The surface this binder covers has two main parts: a loop and strand displaying two phenylalanines, and the end of a helix with the loop that follows it. It belongs to a Nudix hydrolase domain-containing protein from Curtobacterium. All structures and binding effects described here are computed, and none has been measured.

Target sequence: MSTFRVPVRPTLAVWTSGGIFVDAARVPMGGTFRRGDAGWPGGAFHLVVTVCVYRADGTVLLTQRAPMKEFAFGWEFPGGSAFAGETGLAAACRELLEETNVTVEPEALRRVGRFIEETALVDLFVVQEPSGSAVRADPTEVMGSRWVSLSEVTALRQNGVMAEPWGPRLDALWPAAMASILAARMAL

Starting binder, 65 residues: MKESQYKSADAVYKRVKYDAKTGDLTDMVYEYLKEELEAHADDPKVKKYLEKLEKYYEEWKKRNQ

In silico complex, binder last:
């Protein structure tokens, strides 16, 4: 059975804090909802953006979830939901800055894939840590941050240390992310 | 009653061993993993897993004094 299916029919989309509906191909569908609205329309998605920041030494940045959240103390790539009218690139830059104090230009982000969840389209971007950046995990957003090797991400997945949604996400997206990072490092 | 993040006691214990090896069994992580193991108390292995967790956490505390 195929693990990937993208519906092409028009469907409604929903966002978590304000935005526009998108279908599974991230095509705007018309209409908007606010958080707290009744019901989640079938076939509707909101866009989640996630960012794998890598260093020249090949390590990548993870953040740890707060204790009061689902998947407490799980590690993940920085990210979150896009706002209404916000592009995926703009959302990725904003979330990264809010959680880690890392500023990147939208043009530096490369999307390595999309994973489809029940209510979310999850995009993973890669970007090299800018020179002179100083990671500072925002304690109002996350418990902390850590630079880990590519193989360590795989080990964290295998040992139940990544926040649970990152199990299937990594199975689908991590090979492409690793390939992109390795190719970028070889081009230096 | 909170739903466990892990599907089995074995899955929780795998993380316990990993966090012990990496030095990540801090006070808050310890309490969390204890609760996750206890959520699977119908598995007879949980008693032993809790004993192991206590031992690992005592070792972590000694290293961080």
């Amino acid at each position: 059975m195929s693990t990937f299916r993208v519906p092409v029919r028009p469907t409604l989309a929903v966002w978590t804090s304000g935005g526009i509906f998108v279908d599974a191909a991230r095509v705007p569908m018309g209409g908007t909802f606010r958080r707290g609205d009744a019901g989640w329309p079938g076939g509707a998605f909101h866009l989640v953006v996630t960012v794998c920041v890598y260093r020249a030494d090949g390590t990548v940045l993870l953040t740890q979830r707060a204790p009061m959240k689902e998947f407490a103390f799980g590690w993940e790539f920085p990210g979150g939901s896009a706002f209404a009218g916000e592009t995926g690139l703009a959302a990725a830059c904003r979330e990264l800055l809010e959680e880690t104090n890392v500023t990147v230009e939208p043009e530096a982000l490369r999307r390595v894939g999309r994973f489809i969840e029940e209510t979310a389209l999850v995009d993973l971007f890669v970007v090299q840590e800018p020179s002179g950046s100083a990671v500072r995990a925002d304690p109002t957003e996350v418990m902390g941050s850590r630079w880990v090797s590519l193989s360590e991400v795989t080990a964290l997945r295998q040992n139940g240390v990544m926040a649970e949604p990152w199990g299937p996400r990594l199975d689908a997206l991590w090979p492409a992310a690793m390939a992109s990072i390795l190719a970028a490092r070889m081009a230096l | 009653m909170k739903e466990s993040q892990y599907k089995s006691a074995d899955a929780v214990y795998k993380r316990v061993k990993y966090d012990a090896k990496t030095g990540d069994l801090t006070d808050m992580v310890y309490e969390y993993l204890k609760e996750e193991l206890e959520a699977h108390a119908d598995d007879p292995k949980v008693k032993k897993y809790l004993e192991k967790l206590e031992k690992y956490y005592e070792e972590w505390k000694k290293r961080n004094q």

At the outset, the binder's Q5 and Y6, in an early loop, touch target F71 and G160. From helix 1, K14, R15 and Y18 lie against target L156, N159 and V161, with R15 also reaching target F73. Binder D24 forms a salt bridge with target R146, and M28, V29 and Y32 of helix 2 gather around target F73. Mutations are always in the binder, and each candidate is compared with the parent sequence, meaning the best design so far.

The first candidate is V29I, where the helix 2 valine rests against target F73. It would seem from the prediction that V29I leaves affinity much higher. Isoleucine touches the same residue, and its extra carbon probably fills the space beside the ring better, even though binder K14 loses contact with target N159. This becomes the parent sequence.

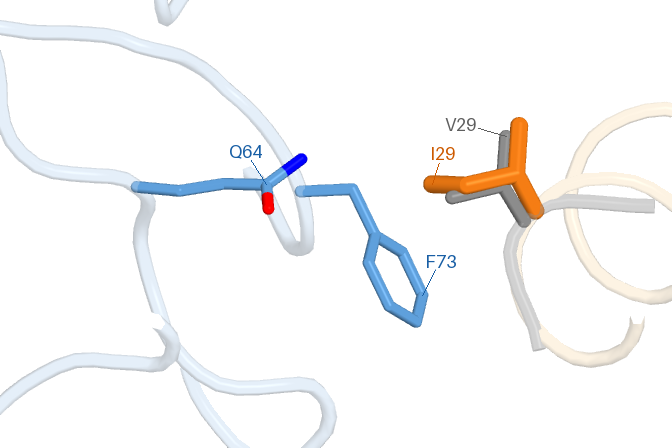
V29I beside target Q64 and F73, with the old side chain gray, the new one orange and target residues blue. Throughout, dashed lines are the polar contacts of just the one model drawn; the description keeps to bonds found in a majority of the models.

Next comes A9P/M28Q. A9, in helix 1, has no steady target contact, while M28 touches target P67 and F73. The predicted affinity conferred by the pair exceeds that of the parent sequence. P9 makes no steady contact either, and Q28 keeps only F73, so the contacts do not explain the gain. Both mutations are carried forward.

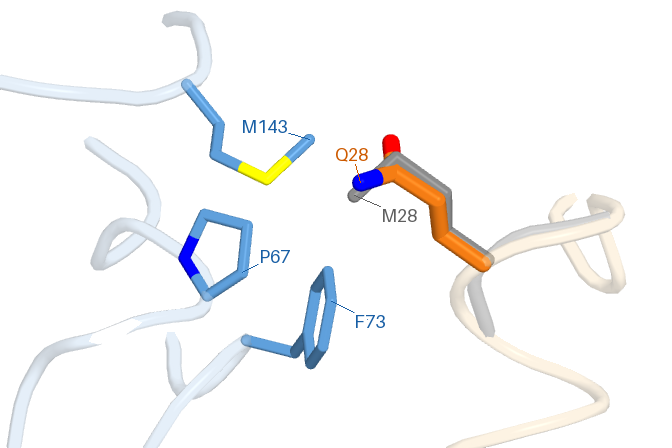
M28Q with target P67, F73 and M143.

K48E reverses the charge of a helix 3 residue with no lasting target contact. Carrying it, the binder is essentially unchanged in modelled binding. The glutamate also stays clear of the target, which probably explains the indifference. K48 stays.

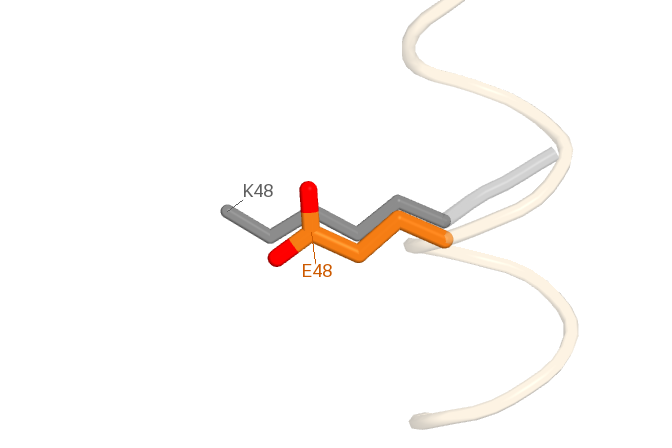
K48E, with no target residue close enough to draw.

V16A trims a helix 1 side chain that likewise lacks a steady partner on the target. Its computed effect is to leave binding about as it is. Alanine gains no contact, and a new hydrogen bond from binder Q5 to the backbone of target A72 brings no evident benefit. V16 is retained.

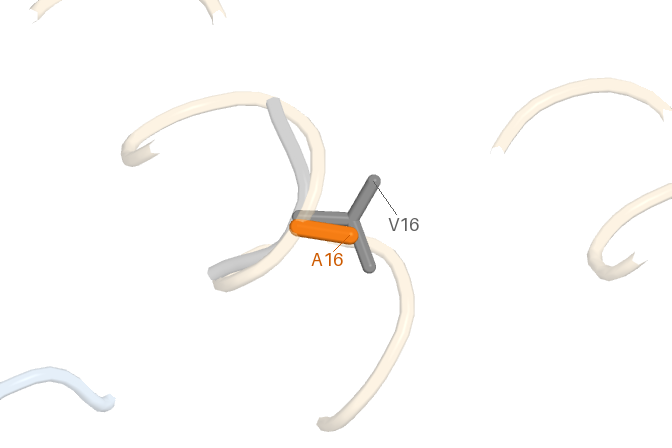
V16A, with no target residue near enough to show.

R15F/Y32I alters both helices. In the parent sequence, R15 hydrogen-bonds to the backbone of target F73, leans on target V161 and shares a backbone-to-backbone hydrogen bond with target N159; Y32 lies against target F73. Were the binder to take on both, the predicted result would be a large loss of binding. No reliable bound structure emerges. Phenylalanine cannot donate arginine's side-chain hydrogen bonds and isoleucine has no ring, so either could be responsible.

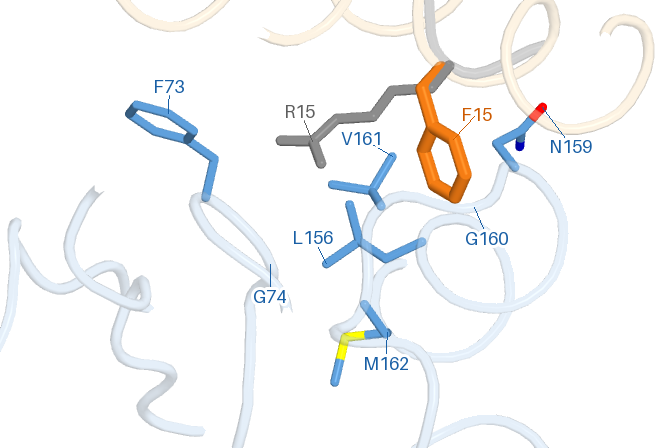
R15F, laid onto the earlier design's pose, with target F73, N159 and V161.

R15I/Y18L changes that arginine along with Y18, which hydrogen-bonds to target E152 and covers target L156, N159 and V161. The modelling suggests that the pair leaves affinity far lower. The binder cannot be placed with confidence, perhaps because two smaller hydrocarbon side chains offer neither the reach nor the polar groups of the originals.

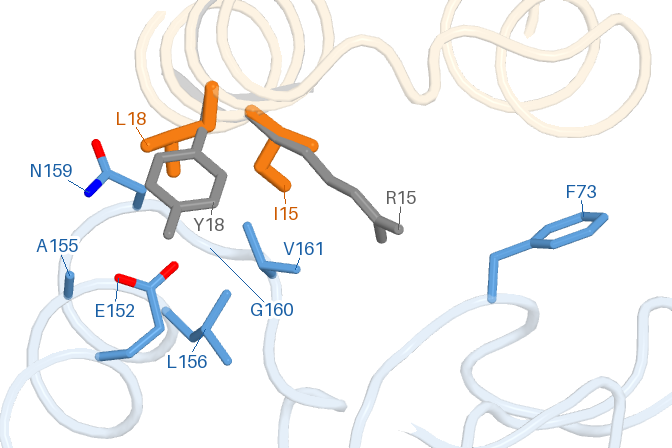
R15I/Y18L, laid onto the earlier design's pose, with target F73, E152, L156, N159 and V161.

K14E/Y18F involves the same tyrosine and K14, which in the current parent sequence touches target N159 again. The expected affinity trails that of the parent sequence by a wide margin, and the binding geometry becomes uncertain. Losing the hydroxyl that reaches target E152 could matter, as could reversing the charge at 14.

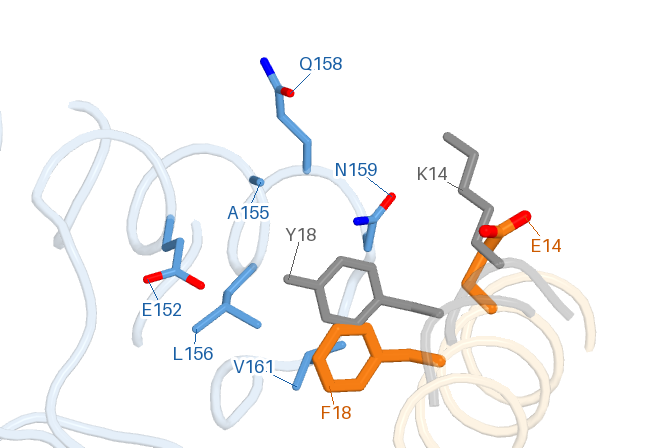
K14E/Y18F near target E152, L156, N159 and V161.

Y32I now appears alone, replacing the ring that meets target F73. With it, the binder is severely impaired in predicted binding, and no trustworthy pose is found. A short, branched side chain probably cannot reproduce the broad contact between two aromatic rings. This mutation could by itself account for the R15F/Y32I result.

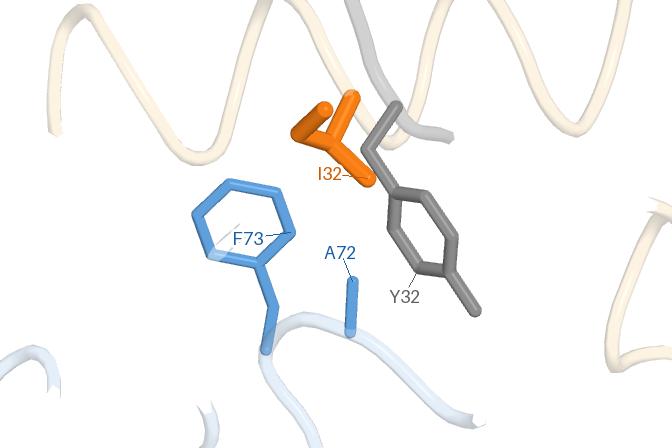
Y32I beside target A72 and F73.

P9L/R15L exchanges a proline with no steady target contact and the arginine spanning target F73, N159 and V161. What the pair does to computed binding is weaken it greatly, leaving no dependable model of the complex. The arginine is the likelier cause, since leucine cannot replace its side-chain hydrogen bonding, but P9L is not tested separately.

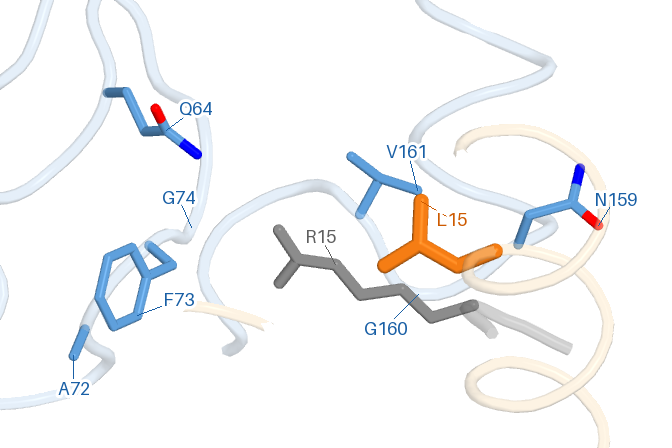
R15L, laid onto the earlier design's pose, with target F73, N159 and V161.

D24E/I29V lengthens the loop residue paired with target R146 and shortens the one against target F73. Adopting both would bring a steep drop in predicted binding. E24 keeps the salt bridge and V29 still touches F73. Since V29I helped so much alone, reversing it is the simplest explanation, though the glutamate may contribute.

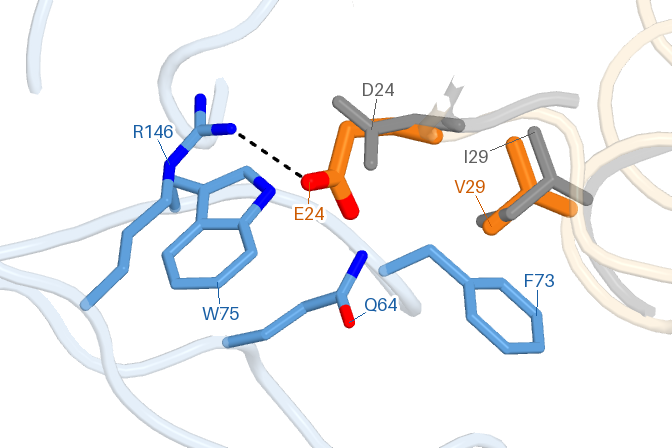
D24E/I29V with target Q64, F73, W75 and R146.

K14R/Y32F changes the lysine on target N159 and the tyrosine on target F73. It would seem that the pair leaves modelled affinity higher. Both contacts persist, and binder Q5 gains the hydrogen bond to target A72 that made no evident difference with V16A. Arginine preserves the charge and phenylalanine the ring; either might fit better, and they cannot be credited separately. This is the new parent sequence.

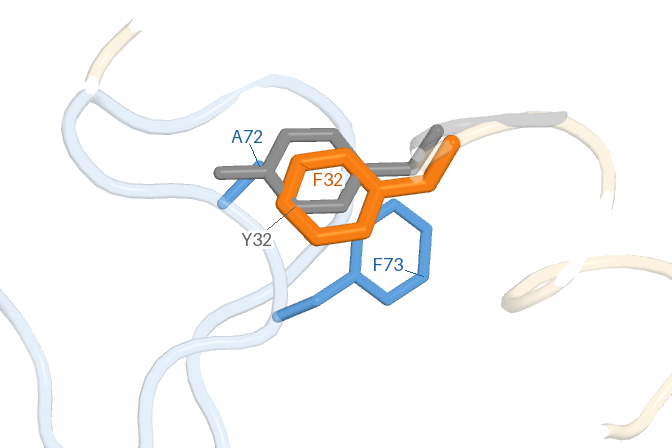
Y32F beside target A72 and F73.

In Y6L/I29L, the outgoing tyrosine lies on target G160 and hydrogen-bonds to its backbone, while the isoleucine meets target F73. The computed affinity falls far below that of the parent sequence. L6 only grazes G160, L29 still contacts F73, and binder R15 loses its backbone bond to target N159. A loosened loop is a plausible cause, though leucine's different branching at 29 could also hurt.

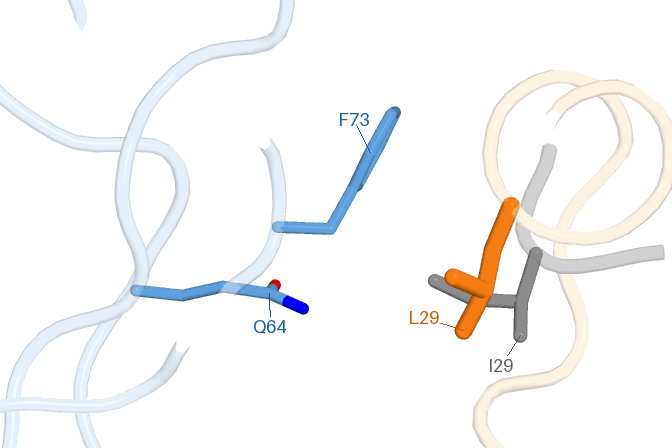
I29L with target Q64 and F73.

R15K/F32Y substitutes close relatives for two residues that contact target F73, the arginine also engaging target N159 and V161. Carrying these, the binder is predicted to be greatly impaired, and its placement is unreliable. Earlier parent sequences accommodated Y32, so suspicion falls on lysine, which keeps the charge but lacks arginine's flat, hydrogen-bonding guanidinium group.

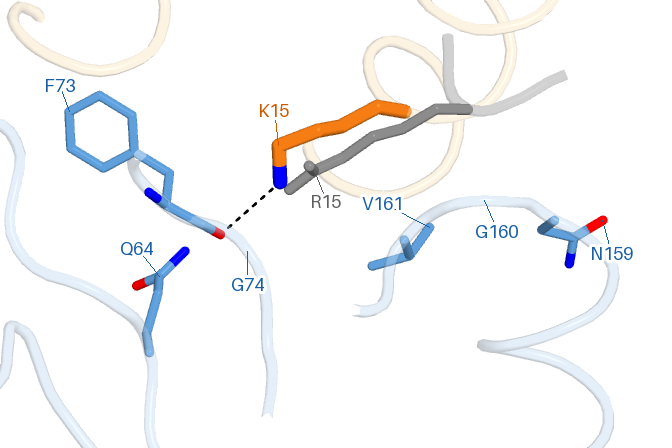
R15K with target F73, N159 and V161.

R15V/F32M revisits the same two neighbors of target F73. The modelled effect is to weaken binding sharply, with no convincing bound arrangement. Valine is short and nonpolar, and methionine, though hydrophobic, has no aromatic face; either shortcoming might suffice.

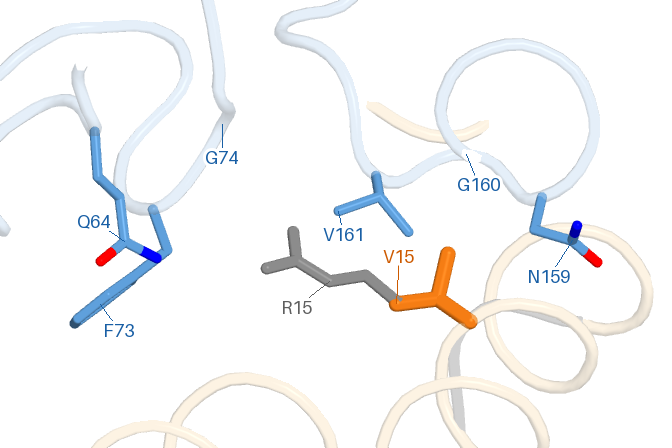
R15V, laid onto the earlier design's pose, with target F73, N159 and V161.

R14Q removes the charge from the side chain resting on target N159. Were the binder to take it on, predicted binding would decline. Glutamine keeps the contact and even adds a hydrogen bond to N159, so an extra bond does not guarantee a gain. A long, positive side chain may suit this position, although no salt bridge is seen. R14 stays.

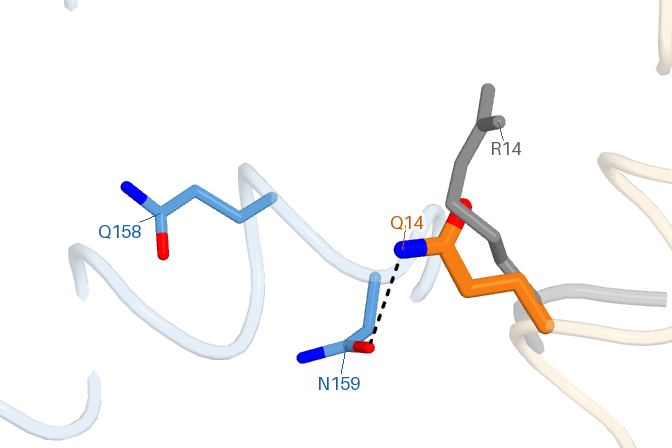
R14Q beside target Q158 and N159.

R15E/F32G again replaces the arginine and the ring that meet target F73. The calculation suggests that this leaves affinity much lower, and it yields no credible pose. Glutamate cannot donate a side-chain hydrogen bond to a backbone carbonyl, while glycine removes the packing surface and may destabilize helix 2.

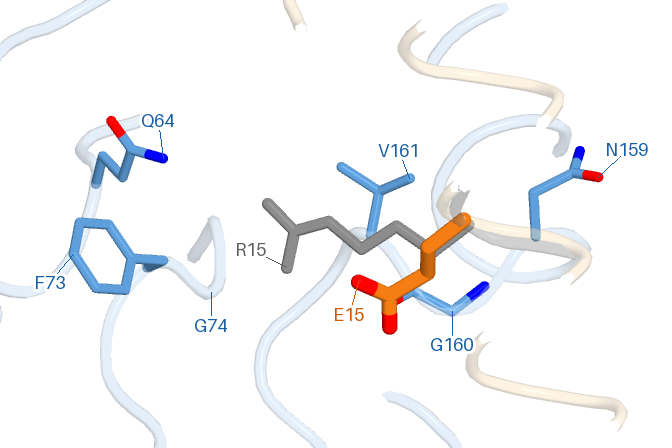
R15E, laid onto the earlier design's pose, with target F73, N159 and V161.

Q28D/I29K changes two adjacent helix 2 residues, both in contact with target F73. The expected affinity lags far behind that of the parent sequence, and the model cannot settle on a complex. Charged groups are probably costly to bury against this nonpolar ring.

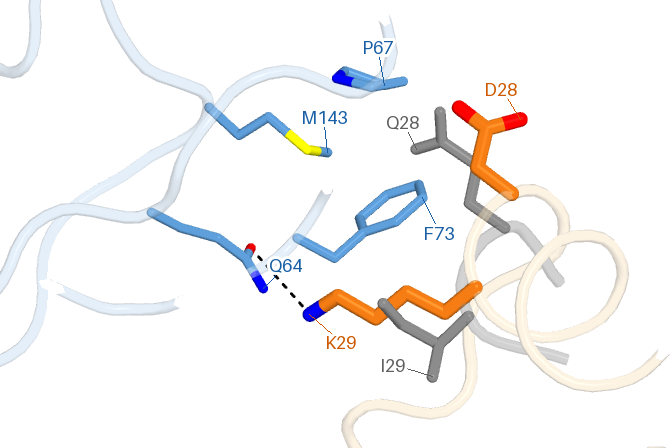
Q28D/I29K with target Q64, P67, F73 and M143.

The best design overall is therefore the K14R/Y32F candidate, which carries A9P/K14R/M28Q/V29I/Y32F in all. Its interface is modelled with confidence, and its predicted binding is far stronger than the starting binder's.

Final sequence: MKESQYKSPDAVYRRVKYDAKTGDLTDQIYEFLKEELEAHADDPKVKKYLEKLEKYYEEWKKRNQ

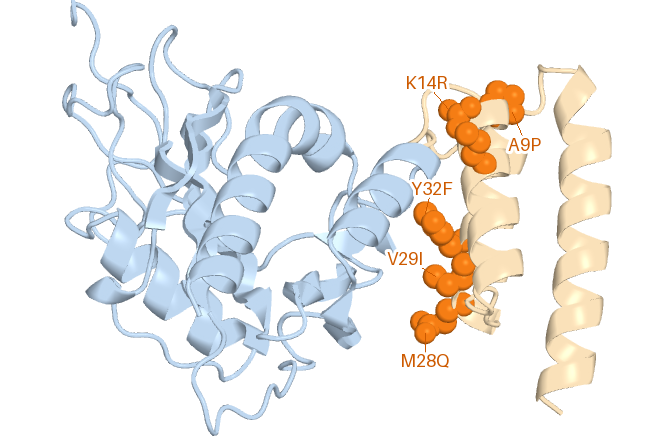
The final complex, with the target pale blue, the binder pale orange and side chains that differ from the start as orange spheres.

The predictions favor a binder that surrounds target F73, with isoleucine at 29, an aromatic ring at 32 and a neutral residue such as glutamine at 28. They favor arginine at 15, linking the backbone of target F73 to the region of target N159 and V161; every candidate replacing it fares far worse, though always with a second mutation. Along the target's helix and following loop, the preferred design has a positive side chain at 14 on N159, tyrosine at 18 over A155, L156, N159 and V161, and tyrosine at 6 on G160. It also keeps binder D24 paired with target R146. The evidence for 6, 18, 24 and 28 comes only from paired mutations.

The predictions argue against shrinking position 29, losing the ring at 32, putting charges at 28 and 29, or assuming that a similar side chain will do at 15. Positions 16 and 48, away from the interface, tolerate the changes tried but offer no computed gain.